Scientist: The target is a C-type cytochrome from Rhodanobacteraceae, possibly just one domain of it: MRFFLTAVFLLATPSFAMAAPATKPARLGLCAACHGETGAAQIPGAPNLAGQKRDYLREALRQYKDGRRKIPVMQAAIGPVSEADLDELATWYSEQTPVKATP

The starting binder is a nanobody: QVQLQESGGGLVQPGGSLRLSCTASESMSRFLFMGWYRQISGKERELVARIFNAAKLRDYSDSVKGRFTITRDNTKNTVYLQMNSLKRGDTAVYYCNALSRYGRSAGEIWGQGTQVTVSS

In silico complex, binder last:
């Protein structure tokens, strides 16, 4: 029964260990100018986005598009962006490592 | 303090073309985007086209896609709107617009507007 050790090694799957890195959204540069590519904000007044829940980010973006959130710079930036592109951006930022708290 | 100067508006027949120009009094590297809004009589201002400084992104309203082209010349601090296949519904005051790169301290800057009239 020397062959039972070979069956155990089949459980050490050879090639699914790492998912490919997430592809950067095509419109990421729109957001990154203020919020950073990874969601660490680059300017005063812009919140960090890194690691925020995807569904929260999606709803916040929808509220800017439909006017329920009234921040002129955000409304101007994302107003003409498609829902599909916004969903991709929300997913990207939700997958980034949260920024450490500043004391 | 930053000024935007538009030019190139006028009268044109349906199917004709115009090119609008907008020159900024400062380097365009200071803006998140520059572009054009229009106000059709009796309506609110709406985006026509914009070009982002930090990315190769251009946004167009659906009503102008394939007919209008926005371009940028950084050496002249100028953004152009090439308007082709003009329709009567394109009649509006066209405003140049720029947005500062700063978040809650962001400043929108508006030009005086230039009239575009498409008349048959």
């Amino acid at each position: 029964m020397r062959f039972f050790l070979t069956a155990v090694f089949l459980l050490a799957t050879p090639s699914f260990a790492m998912a490919a890195p997430a592809t950067k959204p095509a419109r990421l540069g729109l957001c990154a100018a203020c919020h950073g590519e990874t969601g660490a904000a680059q300017i005063p007044g812009a919140p960090n986005l890194a690691g925020q829940k995807r569904d929260y980010l999606r709803e916040a973006l929808r509220q800017y598009k439909d006017g329920r959130r009234k921040i002129p710079v955000m409304q101007a930036a994302i107003g003409p962006v498609s829902e599909a592109d916004l969903d991709e951006l929300a997913t990207w930022y939700s997958e980034q490592t949260p920024v450490k708290a500043t004391p | 303090q930053v000024q935007l100067q538009e030019s190139g508006g006028g009268l044109v027949q349906p199917g004709g073309s115009l090119r609008l120009s907008c020159t900024a009094s400062e380097s365009m590297s200071r803006f998140l985007f520059m572009g054009w809004y229009r106000q059709i009589s009796g309506k609110e201002r709406e985006l026509v086209a914009r070009i982002f400084n930090a990315a190769k992104l251009r946004d167009y309203s659906d009503s102008v896609k394939g007919r209008f082209t926005i371009t940028r010349d950084n050496t002249k601090n100028t953004v152009y709107l090439q308007m082709n296949s003009l329709k009567r519904g394109d009649t509006a005051v066209y405003y140049c617009n720029a947005l500062s790169r700063y978040g809650r301290s962001a400043g929108e800057i508006w030009g005086q507007g230039t009239q575009v009239t498409v008349s048959s």

Colleague: Every structure and outcome here is computed, with effects drawn from comparing predicted interfaces rather than from measurements.

Scientist: Numbering sequentially along each chain, the first mutant is R50M/R104Y, in the binder's CDR2 and CDR3. What do those arginines touch?

Colleague: That is unclear, since the starting design has no reliable placement on the target. The pair is predicted to be harmful. The mutant cannot be placed reliably either, so no contacts explain the result, and we keep the starting sequence.

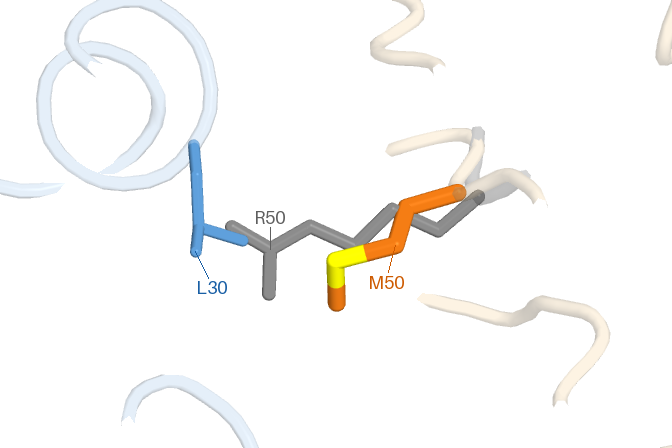
R50M near target L30, with the old binder laid onto the new pose, the old side chain in gray, the new one in orange and the target in blue. Only one of the repeated predictions is pictured each time, with dashes for its possible hydrogen bonds; the text follows the consensus of the predictions, so the two can differ.

Scientist: What about F52E/A55P in CDR2 together with Y102G in CDR3, again with no known contacts beforehand?

Colleague: That is a predicted gain, and it becomes the working design. The binder now has a defined position. Its E52 forms a salt bridge with target R27 and rests against L30, P55 grazes target A26, and G102 has no lasting contact. An acid beside that arginine plausibly anchors the binder, though the three swaps share the credit.

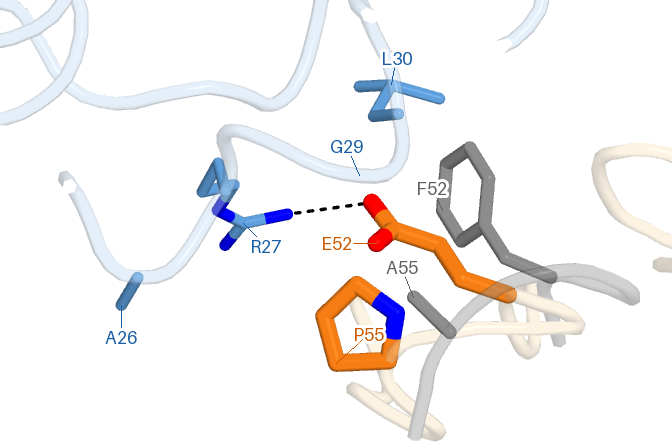
F52E and A55P with target A26, R27, G29 and L30.

Scientist: Binder F33, in CDR1, sits against target A76 and A77, and R101, in CDR3, against A33. How does F33Y/R101E do?

Colleague: It is predicted to be harmless but no better, so neither swap is kept. Y33 stays on target A76 and hydrogen-bonds to its backbone but leaves A77, while E101 still meets A33. Opposite charges may fit at 101 because the contact with alanine needs neither.

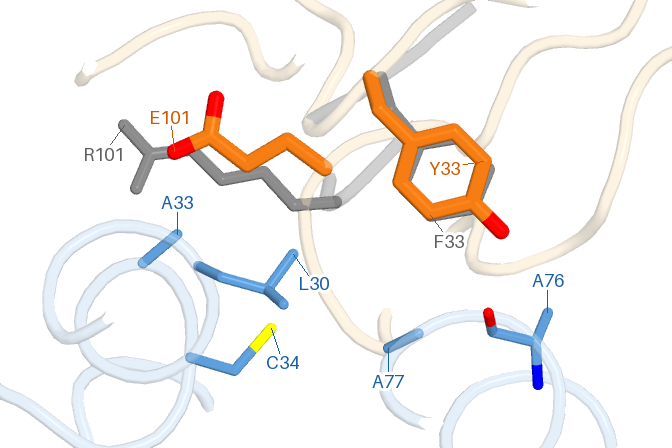
F33Y and R101E with target L30, A33, C34, A76 and A77.

Scientist: G107 in the binder's CDR3 has no consistent contact with the target. And G107R?

Colleague: It outperforms the working design in silico and is carried forward. R107 only brushes target V73, but binder R101 gains a hydrogen bond to the backbone of target Q42. The benefit may be indirect, since replacing a flexible glycine can restrict the shapes a loop adopts.

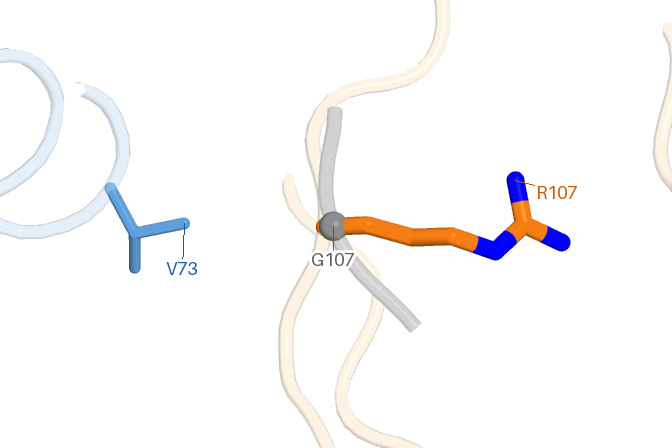
G107R beside target V73.

Scientist: Binder R50 hydrogen-bonds to the backbone of target A76 and A77 and leans on P80, but it is also near the like charge of R27. What happens with R50Y?

Colleague: A large predicted loss, so R50 stays. The mutant no longer has a dependable position on the target. Arginine can donate hydrogen bonds to several backbone carbonyls at once, which tyrosine cannot, and that probably outweighs any repulsion from R27.

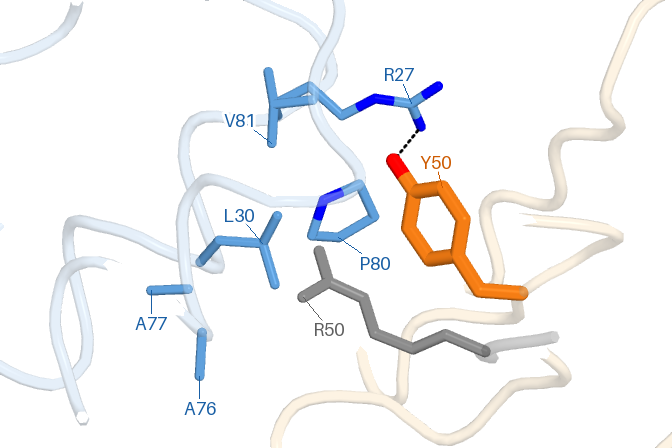
R50Y with target R27, L30, A76, A77, P80 and V81.

Scientist: Next is L99M/G103N/E108W, all in CDR3. Binder L99 rests on target V73, G103 skims I43, and E108 lies against A76.

Colleague: That mutant is a poorer predicted binder and is set aside. M99 and W108 keep the same partners, N103 lightly touches target I43 and P44, and binder R104 adds a backbone-to-backbone hydrogen bond with target G45. These contacts don't explain the decline, and no single swap can be blamed.

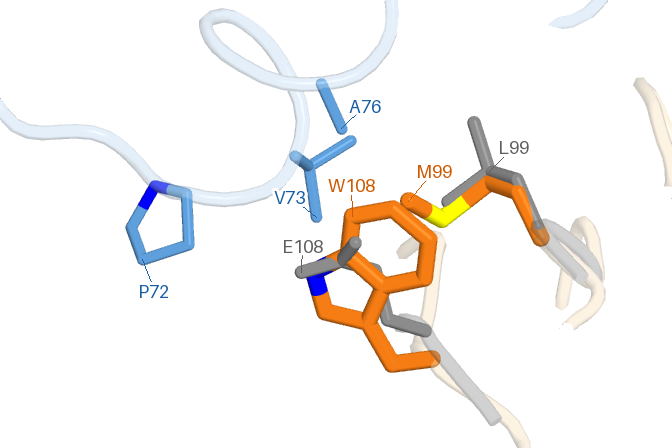
E108W and L99M with target P72, V73 and A76.

Scientist: In the same loop, R104 just reaches target I43 and P44, while A106 grazes C34, I43 and V73. How about R104Y/A106M?

Colleague: It is computed to be unfavorable, and we drop it. Y104 settles against target P44, and M106 against C34 and V73. However, binder R101 loses its hydrogen bond to Q42, and E108 loses its contact with A76. The new side chains may gain their packing by displacing the rest of the loop.

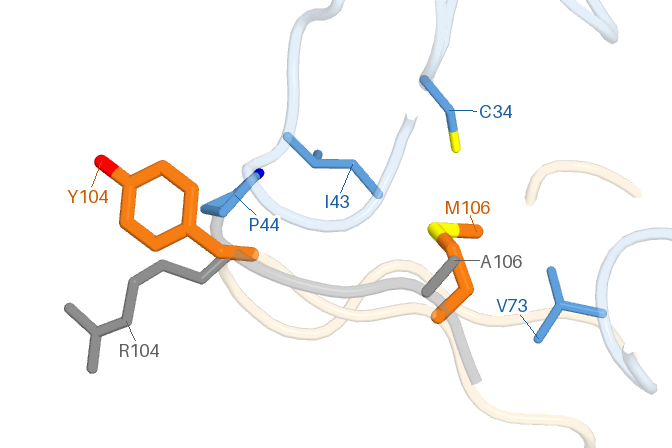
A106M and R104Y with target C34, I43, P44 and V73.

Scientist: What about F33Y by itself? In the working design, binder F33 contacts target L30, A76 and A77.

Colleague: The prediction is essentially unchanged, so F33 remains. Y33 keeps L30 and A77 but not A76. Binder R101 picks up target I43 and gives up its bond to Q42, while E108 leaves A76. Either aromatic ring seems to suit this nonpolar patch, with no evident advantage from the hydroxyl. Those same Q42 and A76 contacts vanished with R104Y/A106M, so their loss alone probably doesn't explain that result.

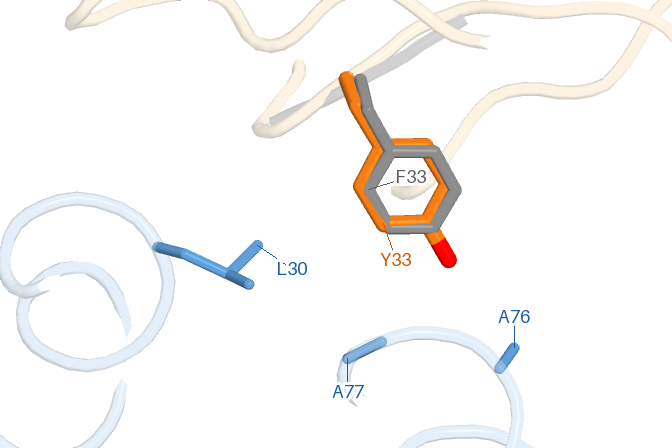
F33Y with target L30, A76 and A77.

Scientist: Now R50Y/L99R/R101W. Binder R50 holds the backbone of target A76 and A77, L99 covers V73, and R101 hydrogen-bonds to the backbone of A33 and Q42.

Colleague: It underperforms badly in silico and is discarded. No trustworthy binding arrangement emerges. R50Y does that even alone, so this tells us little about the other two swaps.

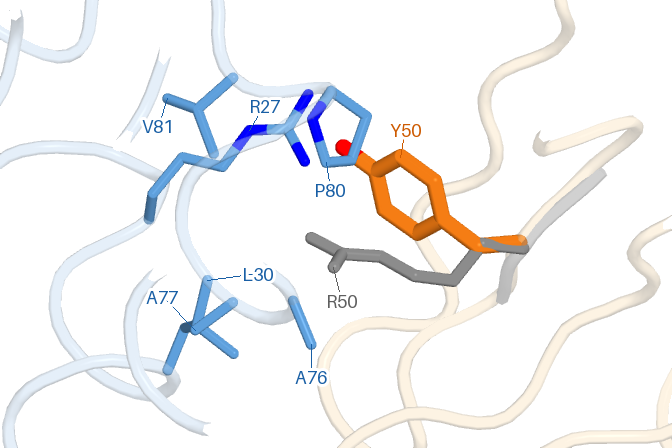
R50Y, with the mutant laid onto the earlier design's pose, near target R27, L30, A76, A77, P80 and V81.

Scientist: In CDR2, A54 lightly touches target G29, while D59 makes a salt bridge with R27 and sits against P80. What does A54S/D59N do?

Colleague: It is predicted to be harmful, so the working design stands. S54 brushes target G29 and L30, and N59 keeps P80 but loses the salt bridge. Asparagine has nearly the shape of aspartate without the charge, which makes the missing charge a likely cause, though A54S could contribute.

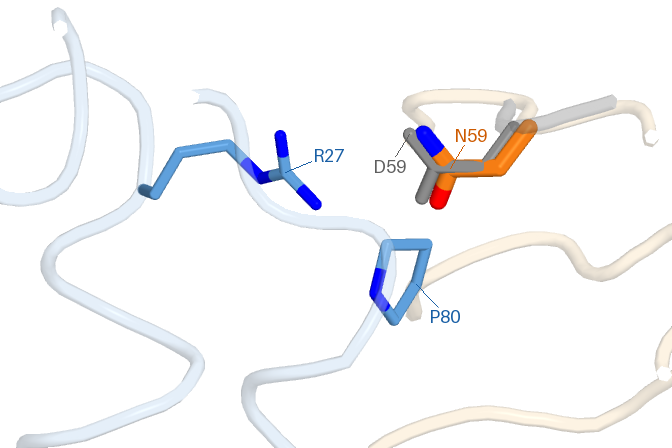
D59N with target R27 and P80.

Scientist: Then L32V/R50Y/A106L. Binder L32, in CDR1, nestles against target L30 and A33, R50 bonds to the A76 and A77 backbone, and A106 skims C34, I43 and V73.

Colleague: This is a far poorer predicted binder, and we leave it behind. Its placement is too uncertain to read contacts from. Losing R50 is probably explanation enough, and the effects of the smaller residue at 32 and the larger one at 106 stay hidden.

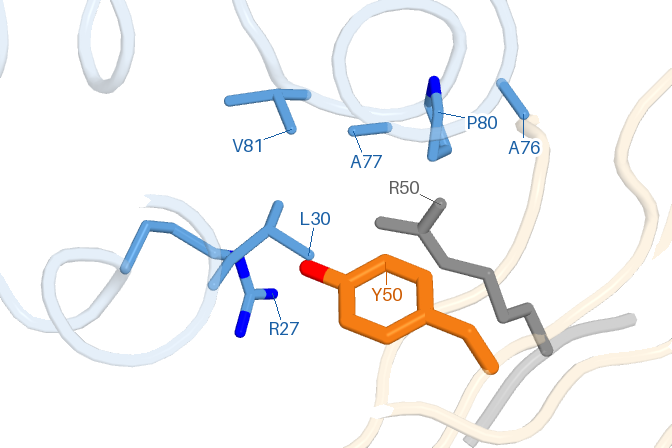
R50Y among target R27, L30, A76, A77, P80 and V81.

Scientist: And L32S/R50S/D59N? That changes the binder's leucine on target L30 and A33, its arginine at the A76 and A77 backbone, and its aspartate paired with R27.

Colleague: It is computed to be strongly unfavorable and is not kept. Again the binder finds no convincing position. Small serine is no rescue here, which fits a need for arginine's reach and hydrogen bonding at 50. But a nonpolar side chain and an acid disappear too, so the causes can't be separated.

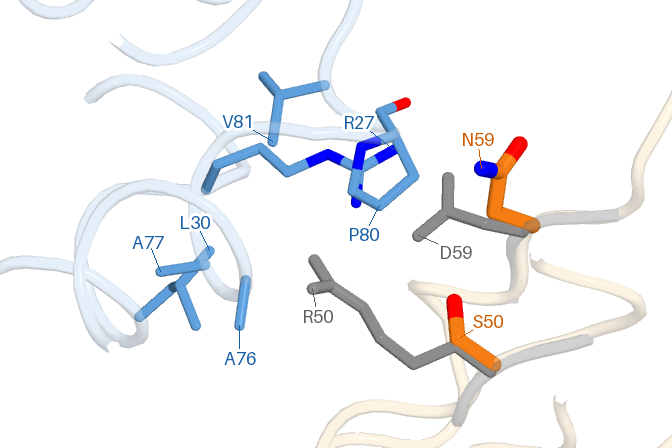
R50S and D59N, with the mutant laid onto the earlier design's pose, near target R27, L30, A76, A77, P80 and V81.

Scientist: What about R101I/E108L in CDR3? Binder R101 hydrogen-bonds to the backbone of target A33 and Q42, and E108 rests on A76.

Colleague: The pair is predicted to be helpful and enters the working design. I101 gives up those hydrogen bonds and only grazes target A33 and C34. L108 covers P72 as well as A76, and binder R50 gains contact with L30. Leucine probably suits a proline and alanine surface better than a charged glutamate does, though neither swap is isolated. Size alone seems insufficient, since the earlier mutant with tryptophan at 108 did not reach P72 and fared worse.

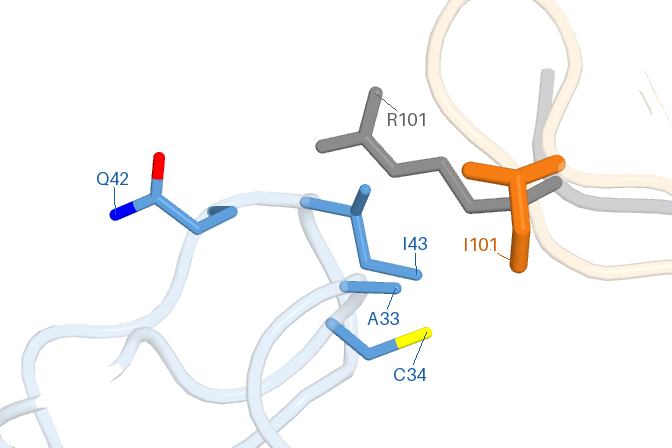
R101I with target A33, C34, Q42 and I43.

Scientist: Binder R104 now lies against target P44. What does R104S do?

Colleague: It comes out about even in silico, so R104 stays. Serine still contacts P44, which suggests that this spot needs neither a long side chain nor a positive charge.

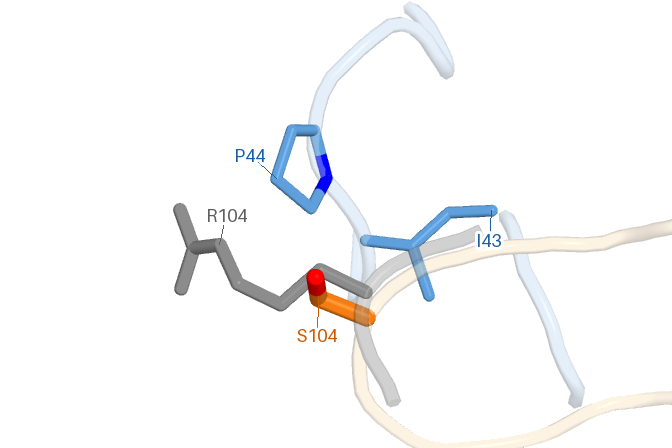
R104S with target I43 and P44.

Scientist: L57, in the binder's CDR2, leans on target R27. And L57I?

Colleague: That swap is computed to be neutral, and we retain leucine. Isoleucine meets R27 too. Both can presumably lie along the arginine's hydrocarbon stem, wherever their side chain branches.

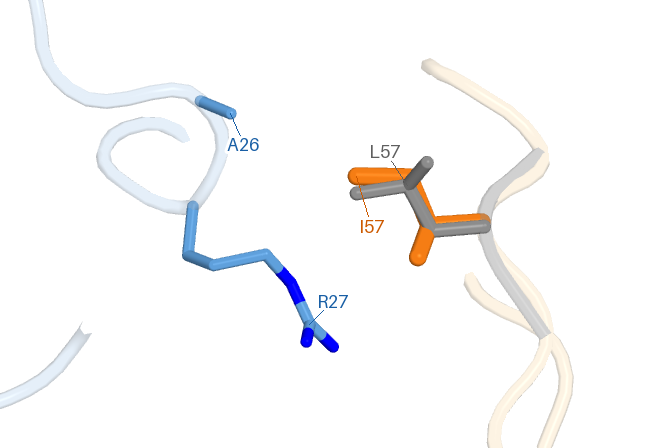
L57I with target A26 and R27.

Scientist: Binder S105, in CDR3, makes only glancing contact with target I43. How does S105G fare?

Colleague: It is predicted to be harmless, without enough change to adopt it. G105 brushes target I43 and P44, binder A106 settles onto V73, and R104 comes off P44. The loop seems to trade one small contact for another.

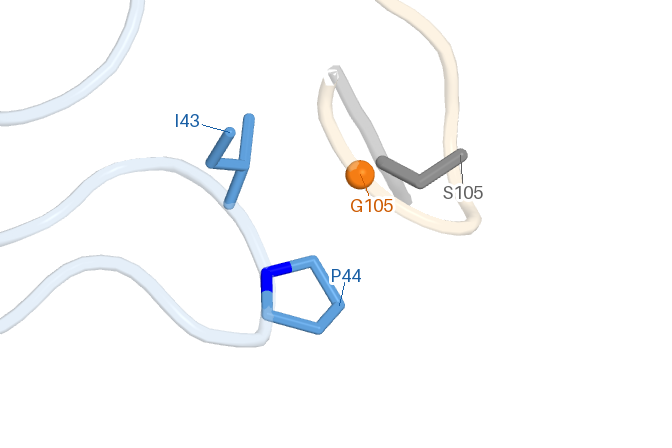
S105G with target I43 and P44.

Scientist: Which design is best overall?

Colleague: The one carrying F52E/A55P/Y102G, G107R and R101I/E108L. It is a far better predicted binder than the start, with a confidently modelled interface: QVQLQESGGGLVQPGGSLRLSCTASESMSRFLFMGWYRQISGKERELVARIENAPKLRDYSDSVKGRFTITRDNTKNTVYLQMNSLKRGDTAVYYCNALSIGGRSARLIWGQGTQVTVSS

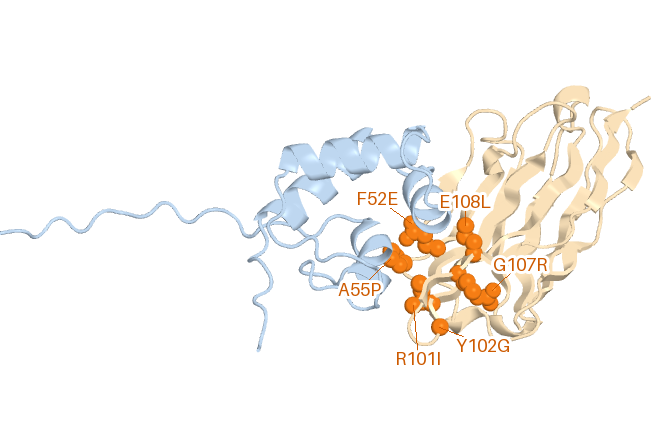
The whole final complex, with the target in pale blue, the binder in pale orange and the side chains that differ from the start as orange spheres.

Scientist: So what does this target want from a binder?

Colleague: The predictions favor arginine at binder position 50, hydrogen-bonding to the backbone of target A76 and A77. They also favor acids at 52 and 59 to pair with target R27, with leucine or isoleucine at 57 alongside it.

Around that polar core, they favor nonpolar side chains on the target's helices: binder L32 on L30 and A33, an aromatic ring at 33 on L30, A76 and A77, L99 on V73, and L108 on P72 and A76. Framework L47 adds contact with P80 in a target loop. Arginine is preferred to glycine at binder position 107, perhaps for loop shape, while 104 and 105 tolerate smaller residues.

Above all, the predictions argue against replacing R50, despite the like charge nearby. More tentatively, because those swaps come in groups, they argue against neutralizing D59 or adding bulk to CDR3 just to make more contacts.